Scientist: The binder covers a mostly helical surface of a DUF2384 domain-containing protein from Mycobacteroides chelonae, and is itself a minibinder of 93 residues.

The target sequence is: MASGAVDAEPSLDPREVVMAQARMILGDPLAALVNGSLSEPADSGQRDVQFMRSSVALAAFRLVAERNGEGLAKNWLISANGMADEAPVDLLYQGRYSDVMAAAETLVLSQ

The starting binder is: MEEEKKEFLEEIEKFSPEEREKIKKKMEEIKKRIEELPEEERKKIEKLIEIFIKFLIETVLPQLEELGFSPSSQLEVFASTVESYLDFFLSII

In silico complex, binder last:
């Protein structure tokens, strides 16, 4: 693809960059689970939710993957793990974002 | 302009000295990756990432604080998000 057009002022949304990176890094199926939709958000509130889910999922993924490898980190996101019986994606759906990070930190510390 | 720098400095003061050092190391790592680029590409990325990091500091970090993230969790999200921005911009050059 030619990106040779003279660059204009950037029009990219920092929220959308994170959501795009979530698809790139986690893969389309898992990113869809994280965001609950593949389509454009209906309004700015839904975009903010998708941004938070993607941001937290990526941060938790990177933290776990650094110590345990990417395969385990992706599986961890969707598995009811440890004693919690709640998958990290389920915590994201509940809006329990800080609990996802706490769970990732707990896993890494137990290694 | 000067108020925004002051707000950034206030945001990072809540972090421990160890956590502030992690932020500093991450920013230096990013600076090194950017400095290795040809000048034309470097100018584009520096402008873009500056804008995006400002959004992260001024909007996202306060949101994380309000949502009850611990300082260490805020740092992890910050570092992860900056890495995502850099990787994305490098992929489109």
């Amino acid at each position: 693809m030619a990106s040779g057009a003279v660059d204009a002022e950037p029009s990219l949304d920092p929220r959308e960059v994170v959501m795009a990176q979530a698809r790139m890094i986690l893969g389309d199926p898992l990113a869809a689970l994280v965001n609950g939709s593949l389509s454009e958000p209906a309004d700015s509130g839904q975009r903010d939710v998708q941004f938070m889910r993607s941001s937290v999922a990526l941060a938790a993924f990177r933290l776990v993957a650094e110590r345990n490898g990417e395969g385990l980190a992706k599986n961890w996101l969707i598995s009811a793990n440890g004693m919690a019986d709640e998958a990290p994606v389920d915590l994201l759906y509940q809006g329990r974002y800080s609990d996802v990070m706490a769970a990732a930190e707990t896993l890494v510390l137990s290694q | 302009m000067e108020e925004e720098k002051k707000e950034f400095l206030e945001e990072i003061e809540k972090f421990s000295p160890e956590e502030r050092e992690k932020i500093k190391k991450k920013m230096e790592e990013i600076k090194k990756r950017i400095e290795e680029l040809p000048e034309e590409e470097r100018k584009k990325i520096e402008k873009l990432i500056e804008i995006f990091i400002k959004f992260l500091i001024e909007t996202v970090l306060p949101q994380l604080e309000e949502l009850g993230f611990s300082p260490s969790s805020q740092l992890e999200v910050f570092a992860s998000t900056v890495e995502s921005y850099l990787d994305f911009f490098l992929s489109i050059i």

What is that surface like?

Colleague: It is largely hydrophobic, with patches around target Pro14, Phe51 and Met101, and charges at Arg62 and Glu105. The binder meets it mainly with helices 3 and 4 and their connecting loop. All structures and binding outcomes here are computed, not measured. Each mutant is compared with its parent, the best design so far.

Scientist: What does changing binder Phe55 to Leu do? In helix 3, the ring rests against target Pro14, Arg15 and Phe51.

Colleague: Predicted binding is greatly reduced, and no reliable pose emerges. Leucine probably cannot replace the broad aromatic face between those residues.

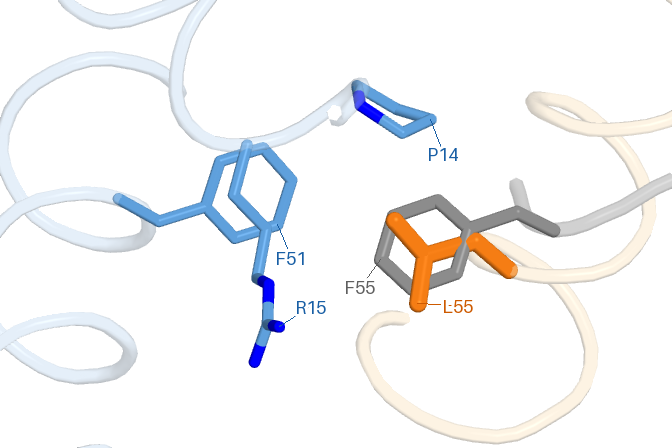
Phe55 to Leu near target Pro14, Arg15 and Phe51, with the old side chain gray, the new one orange and target residues blue. Each close-up shows one of several predicted models, with close polar atoms joined by dashes; some don't hold up in repeat predictions, and the text doesn't count them.

Scientist: And Phe69 to Leu? This loop residue touches target Val56, Tyr97, Ser98 and Met101.

Colleague: Predicted binding is improved, making this the new parent. Leu69 keeps only Tyr97 and Ser98, and binder Ser72 loses its hydrogen bond to target Glu105. However, binder Leu67 now reaches Tyr97, and Val77 reaches target Ser55 and Val56. A smaller side chain may let its neighbors settle closer.

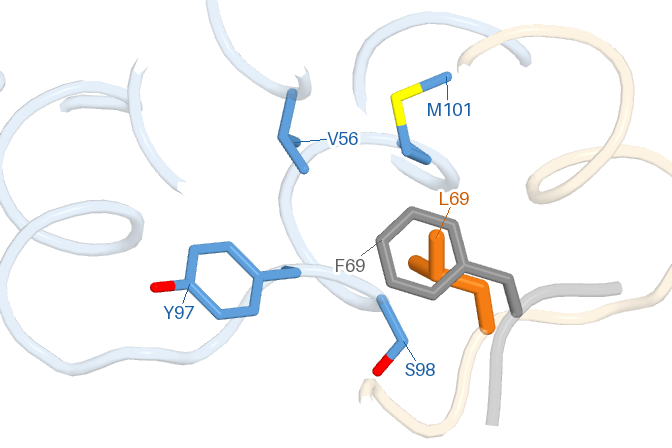
Phe69 to Leu beside target Val56, Tyr97, Ser98 and Met101.

Scientist: Binder Leu64, in helix 3, lies against target Met52. What about Leu64 to Met?

Colleague: Predicted affinity is much lower. Met64 makes no consistent target contact, so leucine's branched shape may fill this spot better than a flexible chain.

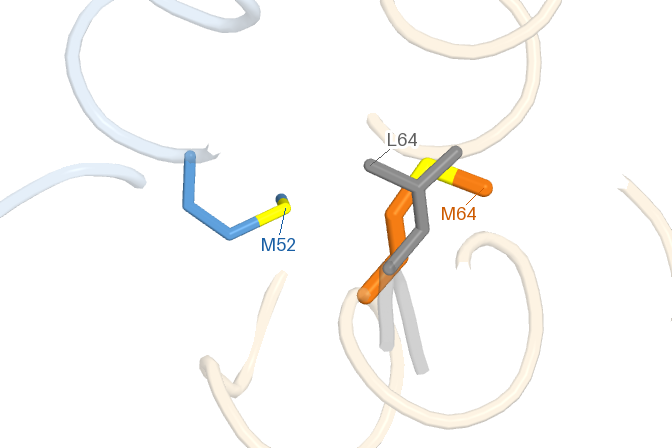
Leu64 to Met next to target Met52.

Scientist: Take Ser80 to Tyr with Ser84 to Trp, in helix 4. Both serines hydrogen-bond to target Arg62. Ser80 also bonds to the backbone of target Ala59, and Ser84 touches Gln21.

Colleague: The pair is predicted to impair binding severely, leaving no dependable pose. Large rings probably crowd this close polar contact, though neither can be blamed individually.

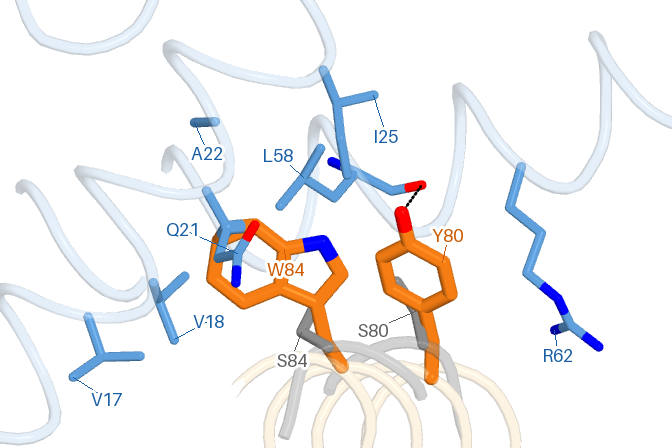
Ser80 to Tyr and Ser84 to Trp, with target Gln21, Ile25, Leu58 and Arg62.

Scientist: How does Tyr85 to Phe fare? This helix 4 tyrosine contacts target Pro14, Val17 and Val18, and hydrogen-bonds to the Pro14 backbone.

Colleague: Predicted binding is sharply reduced. Phe85 keeps that packing but lacks the hydrogen bond, and binder Val77 loses contact with target Ser55, Val56 and Met101. The hydroxyl may help position the whole helix.

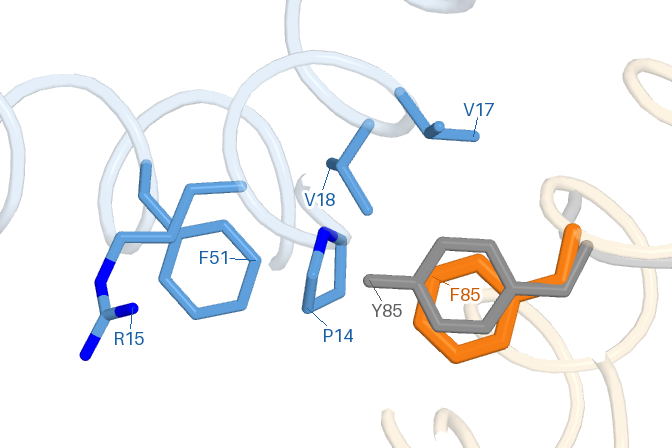
Tyr85 to Phe among target Pro14, Val17 and Val18.

Scientist: And Phe88 to Tyr, a turn further along, where the ring meets target Leu12 and Val17?

Colleague: Predicted binding is essentially unchanged, so Phe88 stays. Tyrosine touches the same residues, and its hydroxyl apparently adds little.

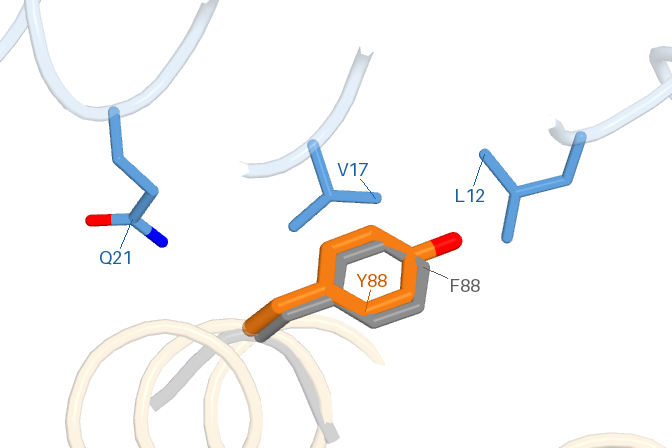
Phe88 to Tyr near target Leu12, Val17 and Gln21.

Scientist: What about Val60 to Phe with Ser70 to Thr? Val60, in helix 3, touches target Phe51, while Ser70, in the loop, has no regular target contact.

Colleague: Predicted affinity is higher, and both substitutions enter the parent. Phe60 spreads across target Phe51, Met52 and Ser55, while Thr70 still has no stable partner. Fuller hydrophobic coverage is a plausible reason, but neither substitution appears alone.

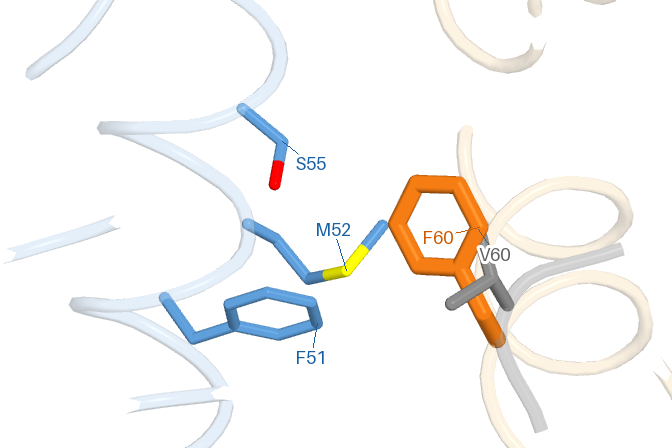
Val60 to Phe against target Phe51, Met52 and Ser55.

Scientist: Consider Phe52 to Val with Ser84 to Tyr. Binder Phe52, in helix 3, covers target Pro14 and Val17. Ser84 hydrogen-bonds to Arg62 and has a backbone hydrogen bond with Gln21.

Colleague: Predicted binding is greatly reduced. Val52 only grazes Pro14. Tyr84 reaches target Ile25 and Leu58, but the Arg62 bond goes, as do binder Ser80's bonds to Ala59 and Arg62. Lost packing and lost hydrogen bonds could both contribute.

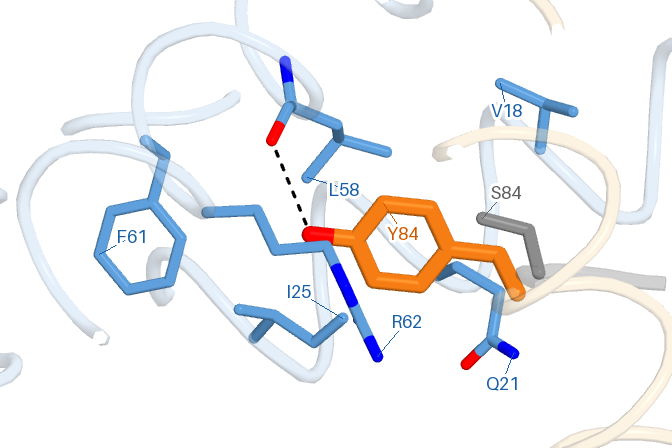
Ser84 to Tyr among target Gln21, Ile25, Leu58 and Arg62.

Scientist: And Gln63 to Met with Leu67 to Asn? Both sit in helix 3 against target Met52, and Leu67 also touches Tyr97.

Colleague: Predicted affinity is about the same, and the parent stands. Met63 adds target Asp48 and Phe51, and Asn67 keeps leucine's partners. Binder Phe60 loses Met52 and Leu69 loses Ser98, so gains and losses may cancel.

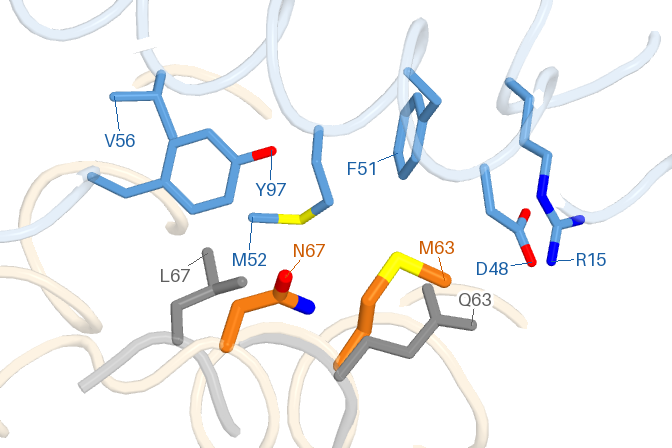
Gln63 to Met and Leu67 to Asn, with target Asp48, Phe51, Met52 and Tyr97.

Scientist: What does Ser84 to Tyr do alone, replacing the serine bonded to target Gln21 and Arg62?

Colleague: It is predicted to impair binding badly even with binder Phe52 intact. The ring packs against Ile25, Leu58 and Arg62 and bonds to the Leu58 backbone, while binder Glu83 gains a salt bridge to Arg62. Yet both serine positions again lose their hydrogen bonds to Arg62, and Ser80 its bond to Ala59. That network seems worth more than the added contacts.

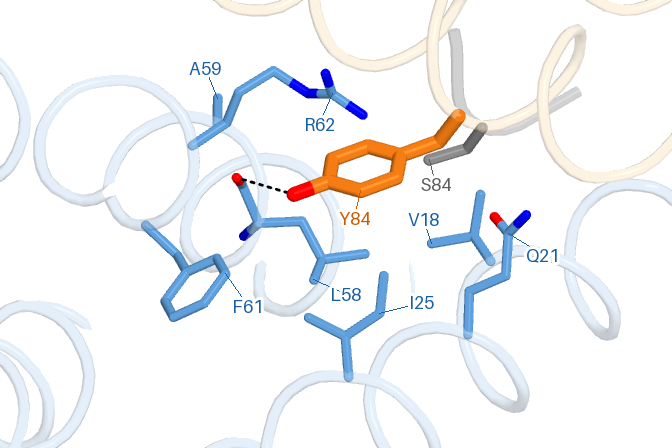
Ser84 to Tyr beside target Ile25, Leu58, Ala59 and Arg62.

Scientist: Binder Ser73, in helix 4, touches target Met101 and hydrogen-bonds to Glu105. What about Ser73 to Ala?

Colleague: Predicted binding is effectively unchanged, and serine stays. Ala73 keeps Met101 but loses the hydrogen bond, which may be worth little at the edge of the site, where water competes.

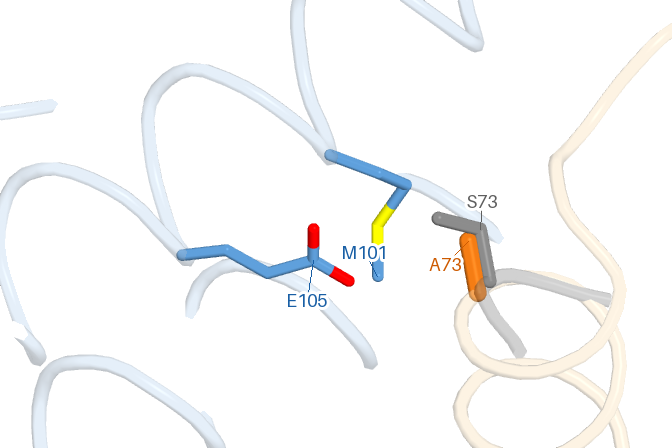
Ser73 to Ala near target Met101 and Glu105.

Scientist: Now Phe52 to Trp with Leu69 to Phe? Binder Phe52 rests on target Pro14 and Val17, and Leu69 on Tyr97 and Ser98.

Colleague: Predicted affinity is far lower. Trp52 keeps its partners and adds a hydrogen bond to the target Leu12 backbone, and Phe69 regains Val56 and Met101. Binder Gln63 loses target Met52, and Val77 loses Ser55. Phe69 was less favorable earlier and probably contributes, but tryptophan's share is unknown.

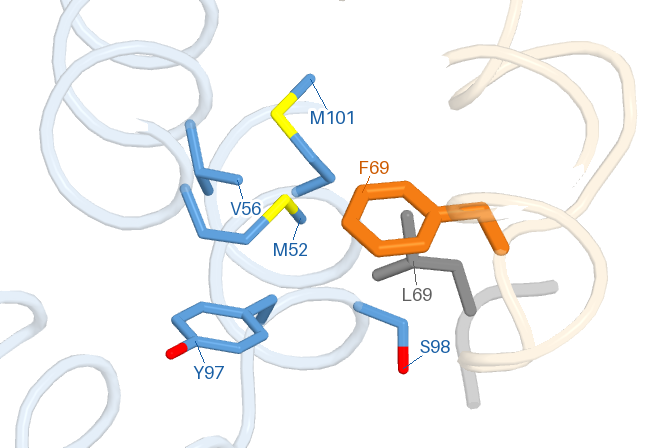
Leu69 to Phe with target Val56, Tyr97, Ser98 and Met101.

Scientist: Does Ile30 to Val matter? It lies in binder helix 2, without any lasting target contact.

Colleague: Predicted binding is about level with the parent, which is retained. Val30 also stays clear of the target. A salt bridge appears between binder Glu83 and target Arg62, without evident benefit.

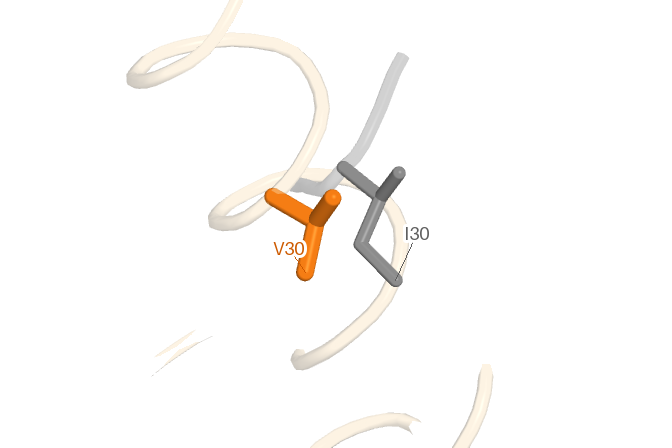
Ile30 to Val, with no target residue close enough to draw.

Scientist: And Gln63 to Leu, where the glutamine leans on target Met52?

Colleague: Predicted binding is strongly reduced. Leu63 still touches Met52, so the contacts don't explain it. Methionine was tolerated alongside Asn67, which hints that this position prefers an unbranched chain.

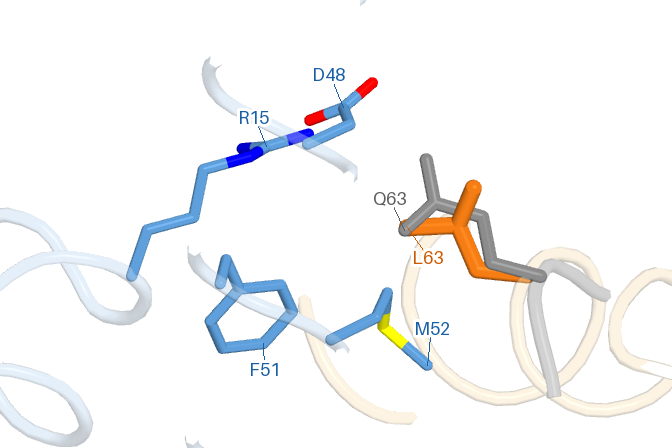
Gln63 to Leu near target Asp48, Phe51 and Met52.

Scientist: What about Tyr85 to His with Phe88 to Leu? Tyr85 bonds to the target Pro14 backbone and covers Pro14, Val17 and Val18, while Phe88 covers Leu12 and Val17.

Colleague: Together they give a much lower predicted affinity, and the binder shifts on the target. His85 keeps the hydrogen bond but loses Val18, and Leu88 loses Leu12. The bond alone seems insufficient when both side chains shrink.

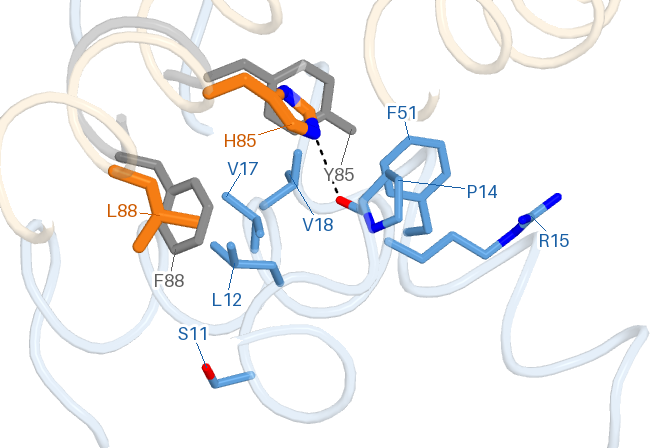
Tyr85 to His and Phe88 to Leu, with target Leu12, Pro14, Val17 and Val18.

Scientist: How about Leu67 to Asn by itself, at the contact with target Met52 and Tyr97?

Colleague: Predicted binding is roughly unchanged, so leucine remains. Asn67 touches both residues, though binder Phe60 again loses Met52 and Leu69 loses Ser98. The position seems to accept a polar side chain of similar size.

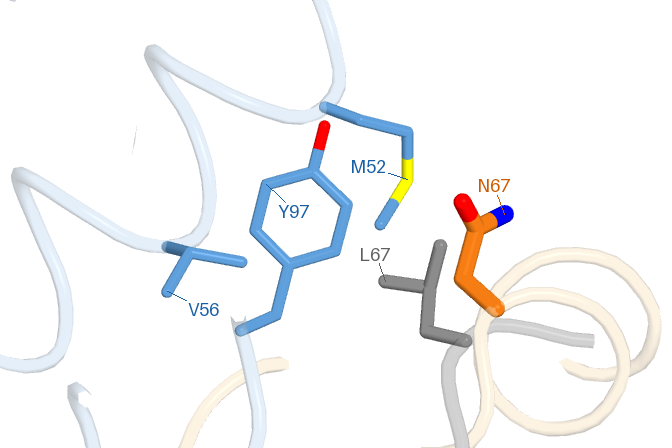
Leu67 to Asn beside target Met52, Val56 and Tyr97.

Scientist: Suppose Leu67 to Asn comes with Ser84 to Ala. Leu67 touches target Met52 and Tyr97, and Ser84 bonds with Gln21 and Arg62.

Colleague: That combination is predicted to impair binding. Asn67 behaves as before. Ala84 keeps the backbone bond with Gln21 but loses the one to Arg62, and binder Ser80 loses its bond to Ala59. Since Asn67 alone was neutral, the missing hydroxyl is the likely cause.

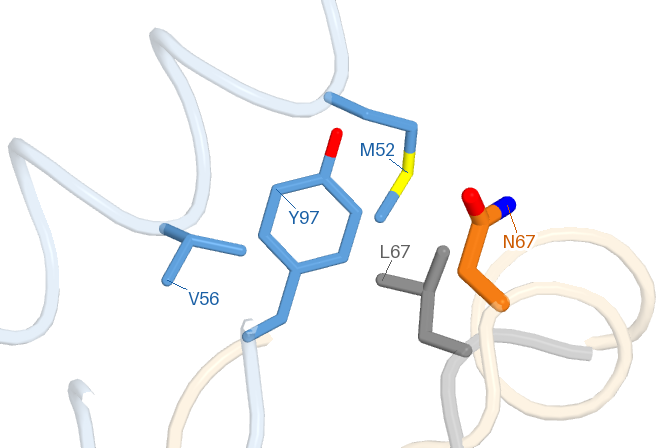
Leu67 to Asn, with target Met52, Val56 and Tyr97 drawn.

Scientist: And Phe55 to Ile with Gln63 to Phe? Binder Phe55 meets target Pro14, Arg15 and Phe51, and Gln63 meets Met52.

Colleague: Predicted binding is heavily reduced, with no trustworthy pose. Either could be responsible, since leucine was poorly tolerated at each position.

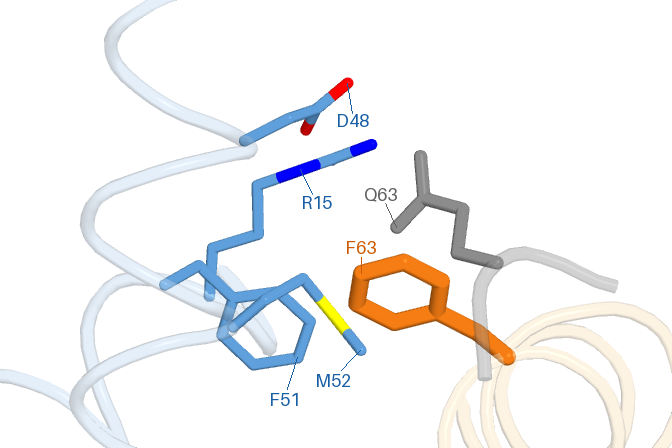
Gln63 to Phe, laid onto the parent's pose, near target Arg15, Asp48, Phe51 and Met52.

Scientist: What about Lys22 to Glu with Leu69 to Lys? Lys22, in binder helix 2, just brushes target Glu66, and Leu69 rests on Tyr97 and Ser98.

Colleague: Predicted affinity is far lower, and the pose is uncertain. Glu22 might repel Glu66, and Lys69 would bring charge into a mostly nonpolar patch, but their effects cannot be separated.

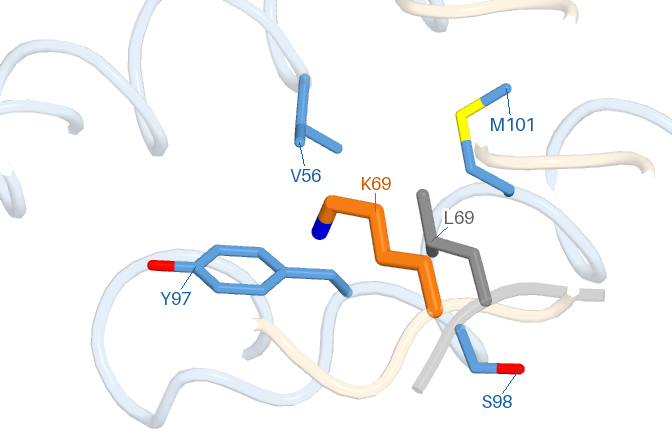
Leu69 to Lys, laid onto the parent's pose, near target Val56, Tyr97, Ser98 and Met101.

Scientist: Which design is best overall?

Colleague: The one carrying Phe69 to Leu, Val60 to Phe and Ser70 to Thr. Its predicted binding is greatly improved over the start, and its interface is modelled with confidence.

Its sequence is: MEEEKKEFLEEIEKFSPEEREKIKKKMEEIKKRIEELPEEERKKIEKLIEIFIKFLIETFLPQLEELGLTPSSQLEVFASTVESYLDFFLSII

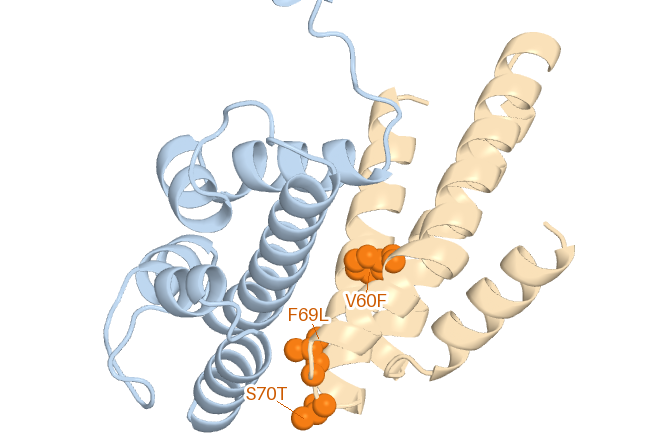
The final complex, with the target pale blue, the binder pale orange and the side chains that differ from the start as orange spheres.

Scientist: So what does this target want from a binder?

Colleague: The predictions favor aromatic cover around target Pro14 and Val17. Binder Phe55 and Tyr85, including its hydroxyl, have the clearest support, with Phe52 and either Phe or Tyr at 88 completing the patch. Over target Phe51 and Met52, they favor binder Phe60, seen only together with Thr70, alongside Leu64 and an unbranched residue such as Gln at 63. Against target Tyr97, they prefer leucine to phenylalanine at binder position 69. Facing target Ala59 and Arg62, they favor small hydrogen-bonding serines at 80 and 84. Binder positions 30, 67 and 73 tolerate modest changes.

They argue against bulk beside Arg62, shrinking the aromatic side chains around Pro14, and probably charge at binder position 69. Extra contacts are a poor trade in these models when they displace the serines' hydrogen bonds.